A nanobody against a DUF6894 domain-containing protein

The target sequence, from a DUF6894 domain-containing protein of Alphaproteobacteria: MAYTLMPLFFFNVFNDAVTMDDEGAELVDAQAARAHAVKNARSLAAECVLHGYFIASNRIEIEDENRVVVDTVRFDEAVDLRP

The starting nanobody: EVQLVESGGGLVQPGGSLRLSCAASGFTSDFHSMAWFRQAPGKEREGVSGIGSSGRRTYYADSVKGRFTISSDNAKNTVYLQMNSLRPEDTAVYYCARAVGYARNILDEEEYDYWGKGTLVTVSS

The predicted pose of the binder on its target:
Amino acid sequence: MAYTLMPLFFFNVFNDAVTMDDEGAELVDAQAARAHAVKNARSLAAECVLHGYFIASNRIEIEDENRVVVDTVRFDEAVDLRP
Amino acid sequence: EVQLVESGGGLVQPGGSLRLSCAASGFTSDFHSMAWFRQAPGKEREGVSGIGSSGRRTYYADSVKGRFTISSDNAKNTVYLQMNSLRPEDTAVYYCARAVGYARNILDEEEYDYWGKGTLVTVSS
């Protein structure tokens, strides 16, 4: 029962390089996977800001366990940019 | 304020064991890599062992394979290095390091953004 409710998702980071996630995370559904990606995009963006930059088109691609892209979170989607 | 604090170093006889700990605090990202590096007197710092954020991927320098084991306890934000069958050439200051995001080359020190102050391990008769 519980095994079928914790699918595996992979979070590939596209910033100044492409870093493929080969560990993945077990999350209850794709909505949880998106929340996980948003949290981590914000953390990565904060590190960029410490170095004086922010690249809005950086993104995290979310793949399911079959390596099919099911969602994408851009850093300018994760971080609310205000004038 | 992020912080990495190593502990567990000391003096041990050849063939002995030590367990190093690295406690991380202040980090908010679940995406990370952690590694142990060491620097012996008069030598360049070298990668020893690394671990991915979930603890499922582990890496070892050839010189320590089979003798050292890296592990993590994510609930405690702590990474461990179990060092068995210690040799005099393992004498060094051991540093814990953390990359923001995933490290592409986990034993390359240039991948790491945050470093502890180190803990001394001396293996001597």

The site combined a helical face of the target (His36, Lys39, Asn40, Ser43, Leu44 and Glu47), the strand residues Phe11 and Val13, and an acidic loop running from Thr19 to Glu26. At the start, the nanobody's CDR1 lay against the helix, CDR2 held the loop around Glu23, and CDR3 reached both the strand and Glu47. Nanobody residues are numbered sequentially, not by an antibody scheme.

All structures here were computer models, and every effect on binding was predicted by scoring them rather than measured. Each variant was built on the incumbent, the best design up to that point, and compared with it.

S29E + V100M scored below the starting design. In CDR1, Ser29 had hydrogen-bonded to the target's Asn40, while Val100 in CDR3 had rested against Glu47. Both replacements lengthened a side chain at the helix, but the variant could not be placed reliably, leaving the cause unclear.

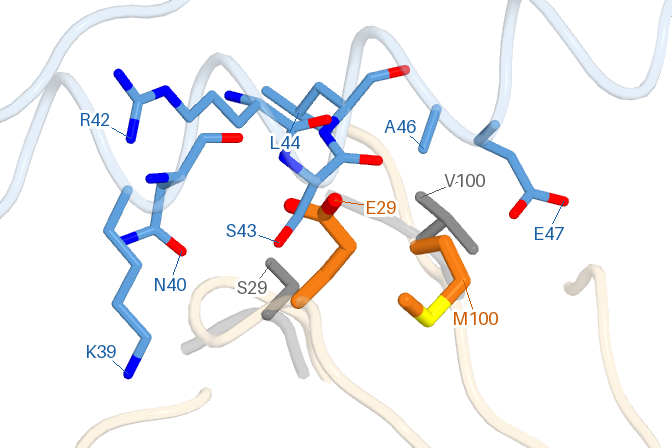
S29E + V100M overlaid on the earlier pose near Asn40 and Glu47, with old side chains gray, new ones orange and target residues blue. Each close-up shows one of several predicted models, with close polar atoms joined by dashes; a bond that most other predictions lack is treated as absent in the text.

Y102F + Y114R, both in CDR3, was also inferior by the score. Tyr102 had hydrogen-bonded to the backbone of the target's Phe11 and packed against Val13, Thr19 and Asp21; Tyr114 had hydrogen-bonded to Glu47. Losing the tyrosine hydroxyls may have mattered. Arginine could in principle pair with Glu47, but no dependable pose emerged to show it.

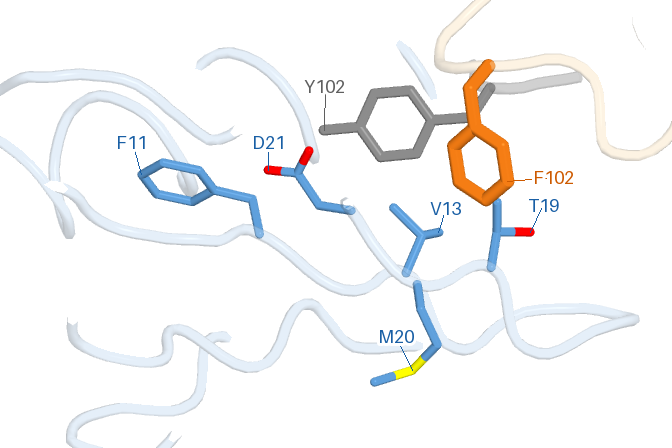
Y102F overlaid on the earlier pose beside the target's Phe11, Val13, Thr19 and Asp21.

G55S + V100T was expected to hurt. Gly55 in CDR2 had only grazed the target's Glu23, and threonine kept the shape of Val100 while making it more polar next to Glu47. Modest as these replacements were, the binding geometry became uncertain.

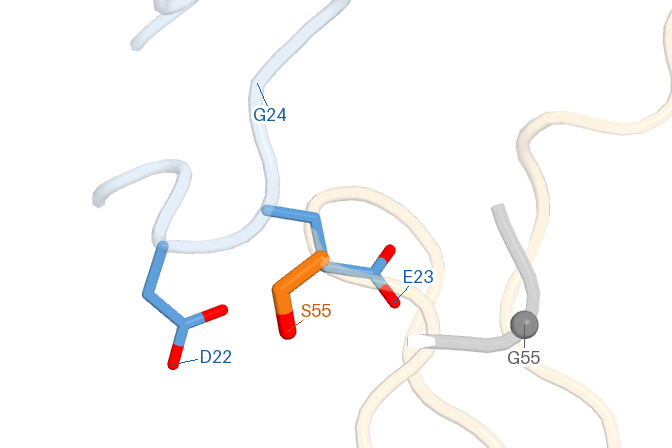
G55S overlaid on the earlier pose near the target's Asp22, Glu23 and Gly24.

G55T + Y114H likewise scored below the start, without a trustworthy pose. Histidine is shorter than tyrosine and might not have reached the target's Glu47. Glycine, for its part, allows backbone turns that a branched residue resists, so either replacement could have been responsible.

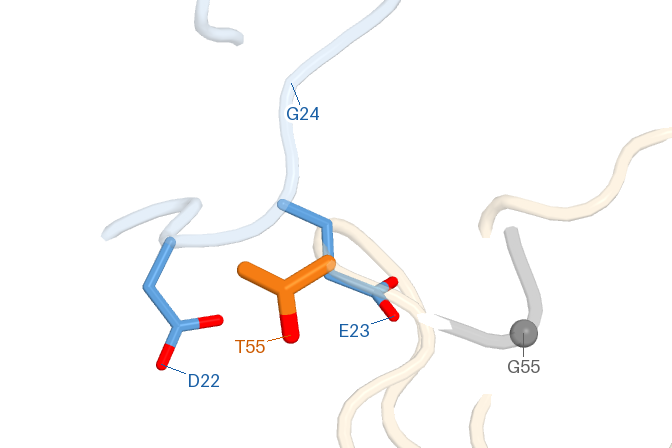
G55T overlaid on the earlier pose beside the target's Asp22 to Gly24.

F31Y + S54Y was expected to reduce affinity. Phe31 in CDR1 had sat among the target's Phe11, Val13, His36, Asn40 and Ile60, and Ser54 in CDR2 had hydrogen-bonded to Glu23. A hydroxyl in that largely nonpolar pocket or a large ring against the loop might have fitted poorly, though the model was too uncertain to say.

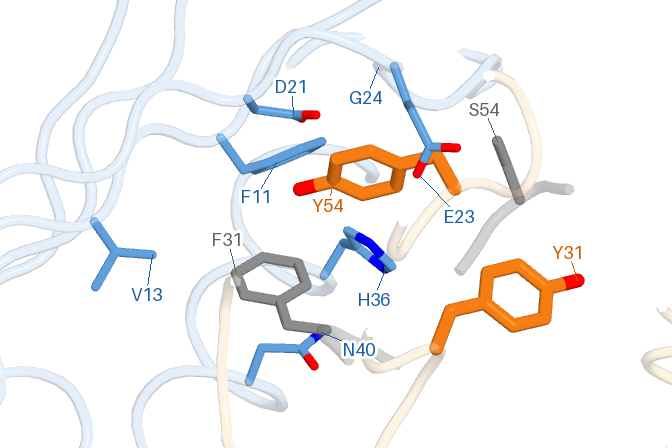
F31Y + S54Y overlaid on the earlier pose among the target's Phe11, Val13, Glu23, His36 and Asn40.

F31I + S53Y was superior by the score and became the incumbent. Ile31 gave up most of the phenylalanine's packing, retaining contact and a backbone hydrogen bond with the target's Asn40. In CDR2, Ser53 had offered only a backbone hydrogen bond to Glu23; Tyr53 kept it, hydrogen-bonded to Asp21 and lay across Asp21, Glu23 and Gly24. A tyrosine can cover a loop with its ring while donating a hydrogen bond to a carboxylate, which plausibly suited this surface, although neither replacement was tested alone. Nearby, the nanobody's Arg56 gained a salt bridge to Glu26.

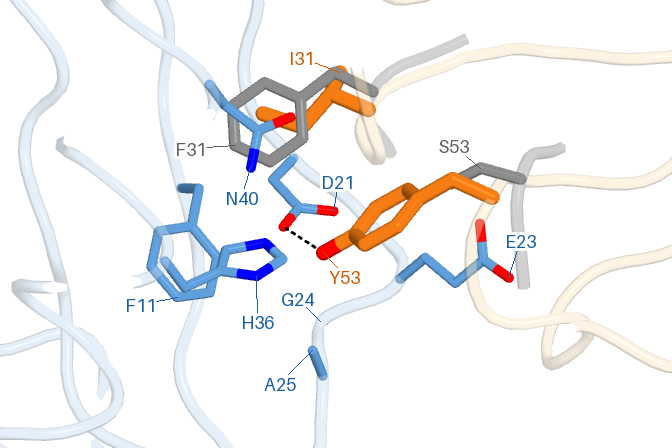
F31I + S53Y with the target's Asp21, Glu23, Gly24 and Asn40.

G55L + Y114V scored far below the new incumbent and had no reliable pose. Leucine added bulk beside the target's Glu23, and valine could not reproduce the tyrosine's hydrogen bond to Glu47. Serine, threonine and leucine at position 55 had now all accompanied losses, though always with a second replacement.

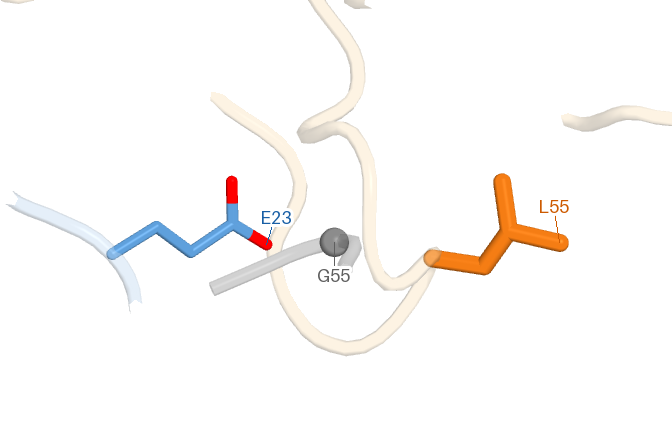
G55L beside the target's Glu23.

S54D on its own was expected to hurt badly. Ser54 had packed against the target's Glu23 and hydrogen-bonded to it and to the Gly24 backbone. The variant's placement was uncertain, but repulsion is a reasonable inference, since it brought a carboxylate up to a loop already carrying Asp21, Asp22 and Glu23.

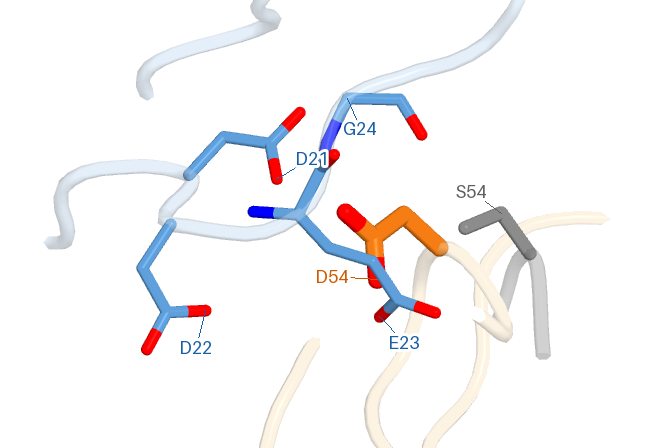
S54D overlaid on the earlier pose by the target's Asp21 to Gly24.

S54D + R104E was also far inferior by the score, again with no credible pose. The added replacement reversed the charge of Arg104 in CDR3, which had hydrogen-bonded to the target's Thr19. Because S54D alone had already caused a large drop, little could be concluded about position 104.

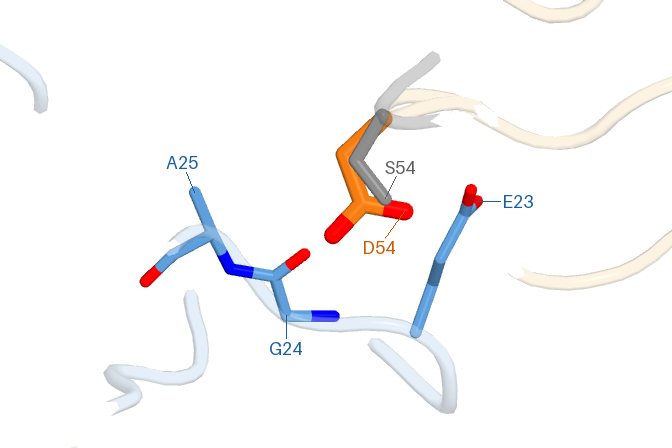
S54D overlaid on the earlier pose next to the target's Glu23, Gly24 and Ala25.

I31N + Y53V was expected to reduce affinity sharply. Asparagine put a polar group where Ile31 had packed against the target's Asn40, and valine lacked both the ring and the hydroxyl with which Tyr53 had engaged Asp21 and its neighbors. The result fitted an important role for the tyrosine, but the paired replacements and an unresolved pose left that unproven.

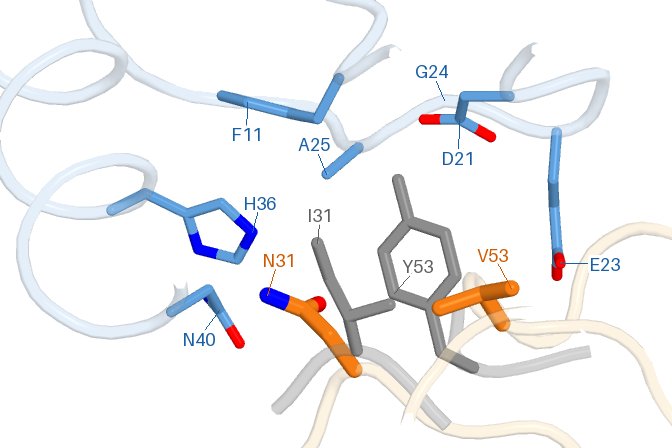
I31N + Y53V overlaid on the earlier pose near the target's Asp21, Glu23, Gly24 and Asn40.

S54A scored above the incumbent and took its place. Ala54 still packed against the target's Glu23 and hydrogen-bonded to it through the backbone, so the serine hydroxyl appeared dispensable. Given the results with aspartate and tyrosine, a small, uncharged side chain seemed to fit best. Elsewhere, the nanobody's Val100 gained packing with Leu44, Asp113 came close to the like-charged Glu47, and Arg56 lost its salt bridge to Glu26. These mixed shifts did not fully explain the gain.

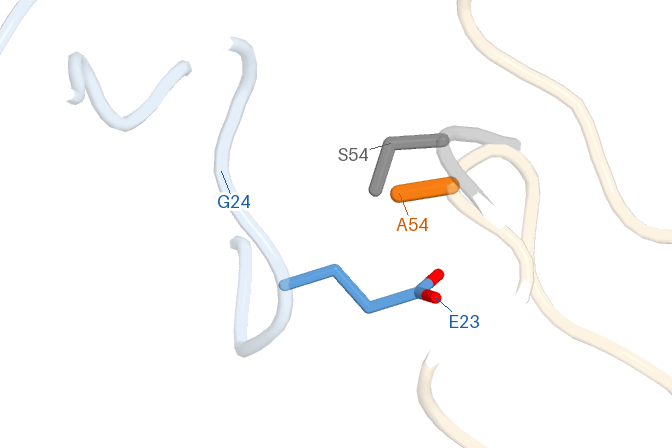
S54A with the target's Glu23 and Gly24.

S29V + D30E scored far below the alanine-bearing incumbent. Ser29 by then only brushed the helix, whereas Asp30 made a salt bridge to the target's Lys39 and hydrogen bonds to His36 and Asn40. Glutamate kept the charge but added a methylene, perhaps upsetting that spacing. With no settled pose, the valine could not be excluded as the cause.

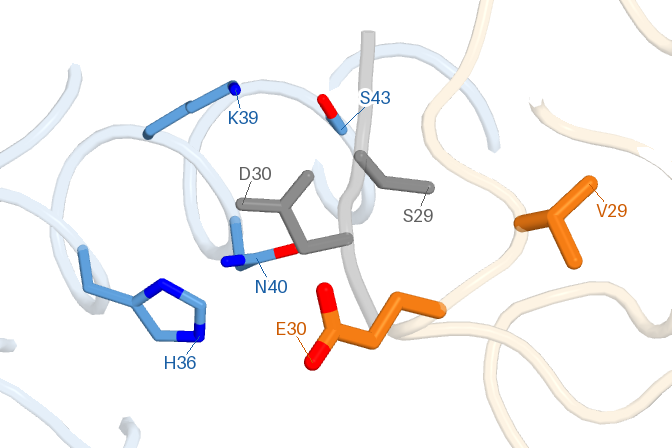
S29V + D30E overlaid on the earlier pose along the target's His36, Lys39, Asn40 and Ser43.

T28S + D113K was inferior by the score. Position 28 in CDR1 had only marginal contact with the target's Lys39 and Ser43, before and after. In CDR3, Lys113 turned the like-charge encounter with Glu47 into a salt bridge, and Ile31 gained packing with Phe11, while Val100 lost Leu44. The contacts offered no clear explanation, and an attractive-looking charge pair did not guarantee a better design.

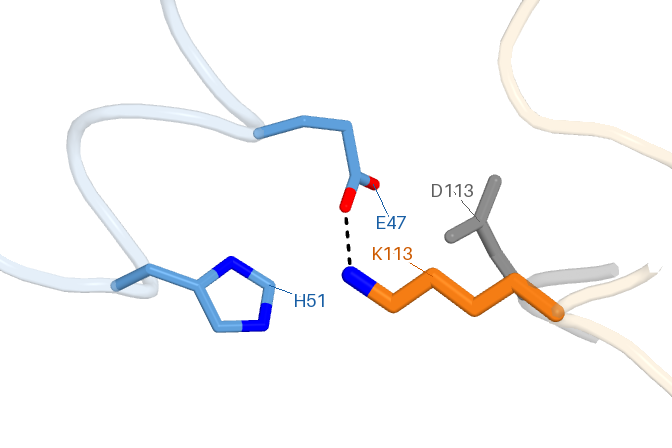
D113K near the target's Glu47 and His51.

S29F + G101I was expected to enhance affinity greatly, and it became the incumbent. Phe29 made no persistent contact with the target. In CDR3, however, where Gly101 had scarcely reached the target's Leu44, Ile101 packed against Val13, Thr19 and Leu44. Covering this largely nonpolar patch with a branched hydrocarbon was the likelier source of the gain, although an indirect effect of Phe29 remained possible. The nanobody's Tyr53 and Ala54 also gained packing with Ala25, and Thr28 with Lys39, while Asp30 and Ile31 lost their backbone hydrogen bonds to Asn40.

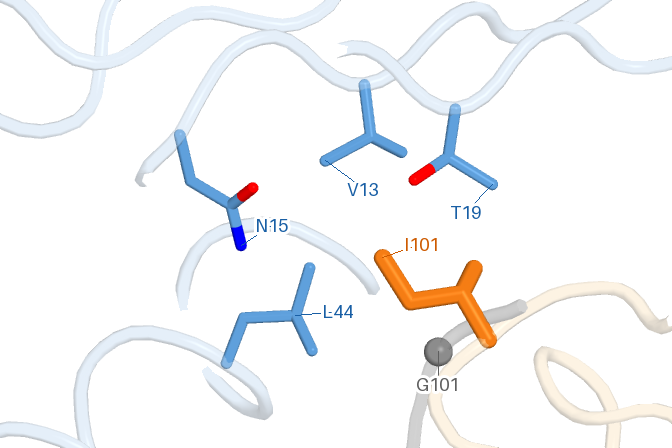
G101I among the target's Val13, Asn15, Thr19 and Leu44.

A54H + Y102R was far inferior to that design by the score. His54 reached the backbone of the target's Glu26 but no longer packed against Glu23. Arg102 kept the hydrogen bond to the Phe11 backbone and added one to Thr19, yet lost the tyrosine's packing with Met20. Meanwhile the nanobody's Tyr53, Arg56 and Arg57 lost hydrogen bonds to the loop backbone. The larger residue at 54 may have disturbed CDR2, though the two replacements could not be separated.

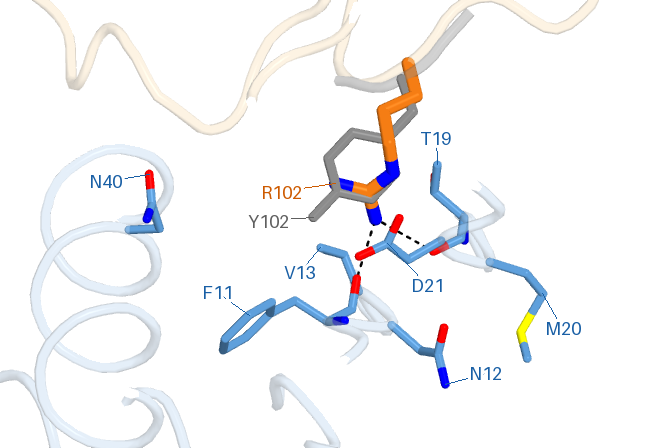
Y102R beside the target's Phe11, Thr19, Met20 and Asp21.

D30E + R57F was expected to hurt severely. Asp30 had retained its salt bridge to the target's Lys39, and Arg57 in CDR2 had packed against Glu23 and hydrogen-bonded to the Asp22 backbone. Phenylalanine removed a positive, hydrogen-donating side chain from beside the acidic loop, a plausible cost, but the variant had no well-defined pose.

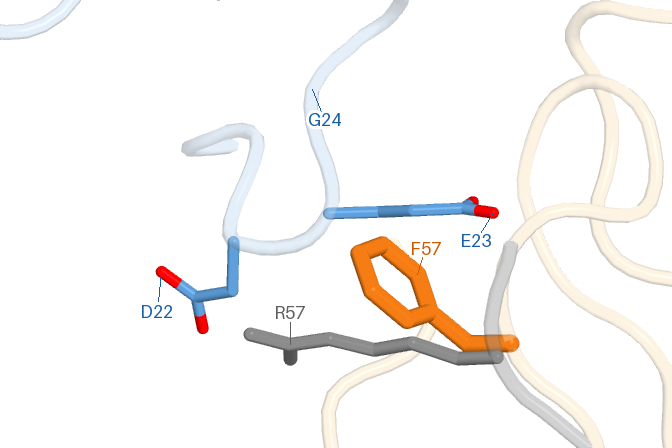
R57F overlaid on the earlier pose at the target's Asp22, Glu23 and Gly24.

G52N + R57F also scored far below the incumbent and could not be positioned with confidence. Gly52 in CDR2 had only skimmed the target's Glu23, and asparagine may have crowded it. The loss of Arg57 was common to this variant and the previous one, which made it a suspect without isolating it.

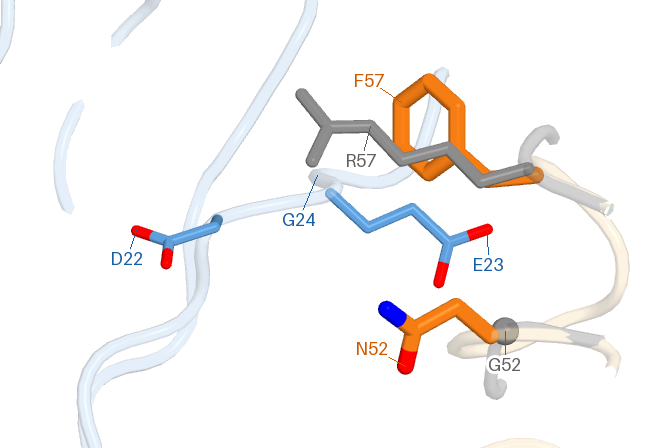
G52N + R57F overlaid on the earlier pose near the target's Asp22 to Gly24.

Y53R alone was expected to reduce affinity markedly. Arg53 formed a salt bridge with the target's Asp21, kept the backbone hydrogen bond to Glu23 and reached His36 and Asn40. It lost the tyrosine's packing across Asp21, Glu23, Gly24 and Ala25, however, along with the hydrogen bond to the Ala25 backbone, and the nanobody's Arg56 let go of Gly24. The ring's fit over the loop apparently counted for more than a complementary charge.

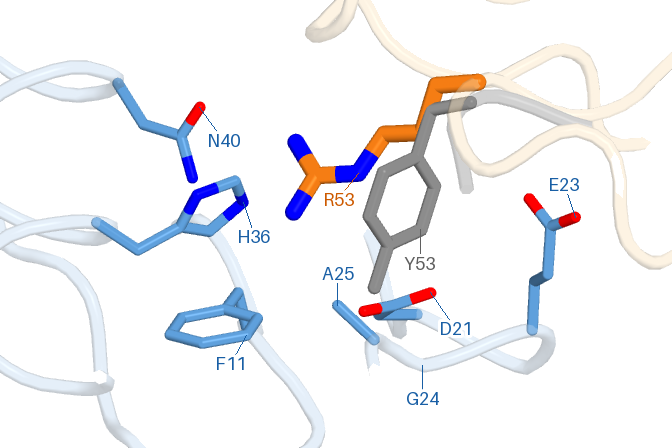
Y53R among the target's Asp21, Glu23, Gly24, Ala25, His36 and Asn40.

The best design overall therefore carried S29F + F31I + S53Y + S54A + G101I. It scored far above the start, and its interface was predicted with confidence.

The final sequence: EVQLVESGGGLVQPGGSLRLSCAASGFTFDIHSMAWFRQAPGKEREGVSGIGYAGRRTYYADSVKGRFTISSDNAKNTVYLQMNSLRPEDTAVYYCARAVIYARNILDEEEYDYWGKGTLVTVSS

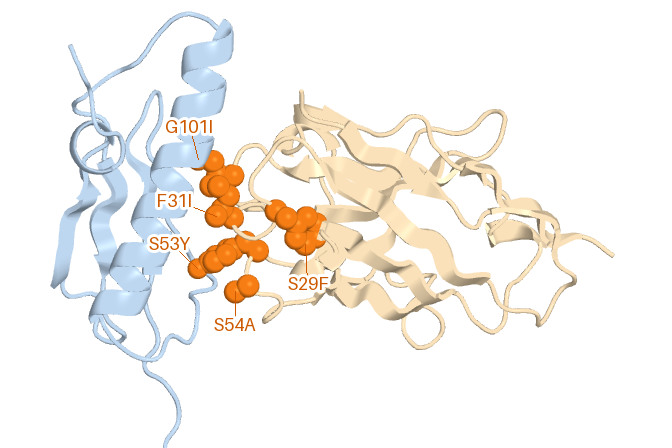
The final complex, with the target pale blue, the nanobody pale orange and side chains that differ from the start shown as orange spheres.

The predictions favored a binder that fitted closely over the target's acidic loop. That meant tyrosine at nanobody position 53, covering the loop and hydrogen-bonding to Asp21, and a small neutral residue at 54, with alanine the best tried. Backbone hydrogen bonds from positions 53 to 57 held the target's Glu23. In CDR3, the favored design used the hydrophobic Ile101 against Val13, Thr19 and Leu44, and Tyr102 to reach the Phe11 backbone. Along the helix, the nanobody's Thr28 met Ser43, Asp30 paired with Lys39, Ile31 packed against Asn40, and Arg98 paired with Glu47.

The clearest things to avoid, by these predictions, were an acidic residue at 54 and trading the ring at 53 for a positive charge. Bulk at 54, side chains in place of Gly52 or Gly55, lengthening Asp30, and replacing Arg57, Val100, Tyr102 or Tyr114 were also disfavored, though only in paired replacements. Overall, the predictions rewarded close packing with well-placed hydrogen bonds more consistently than added salt bridges.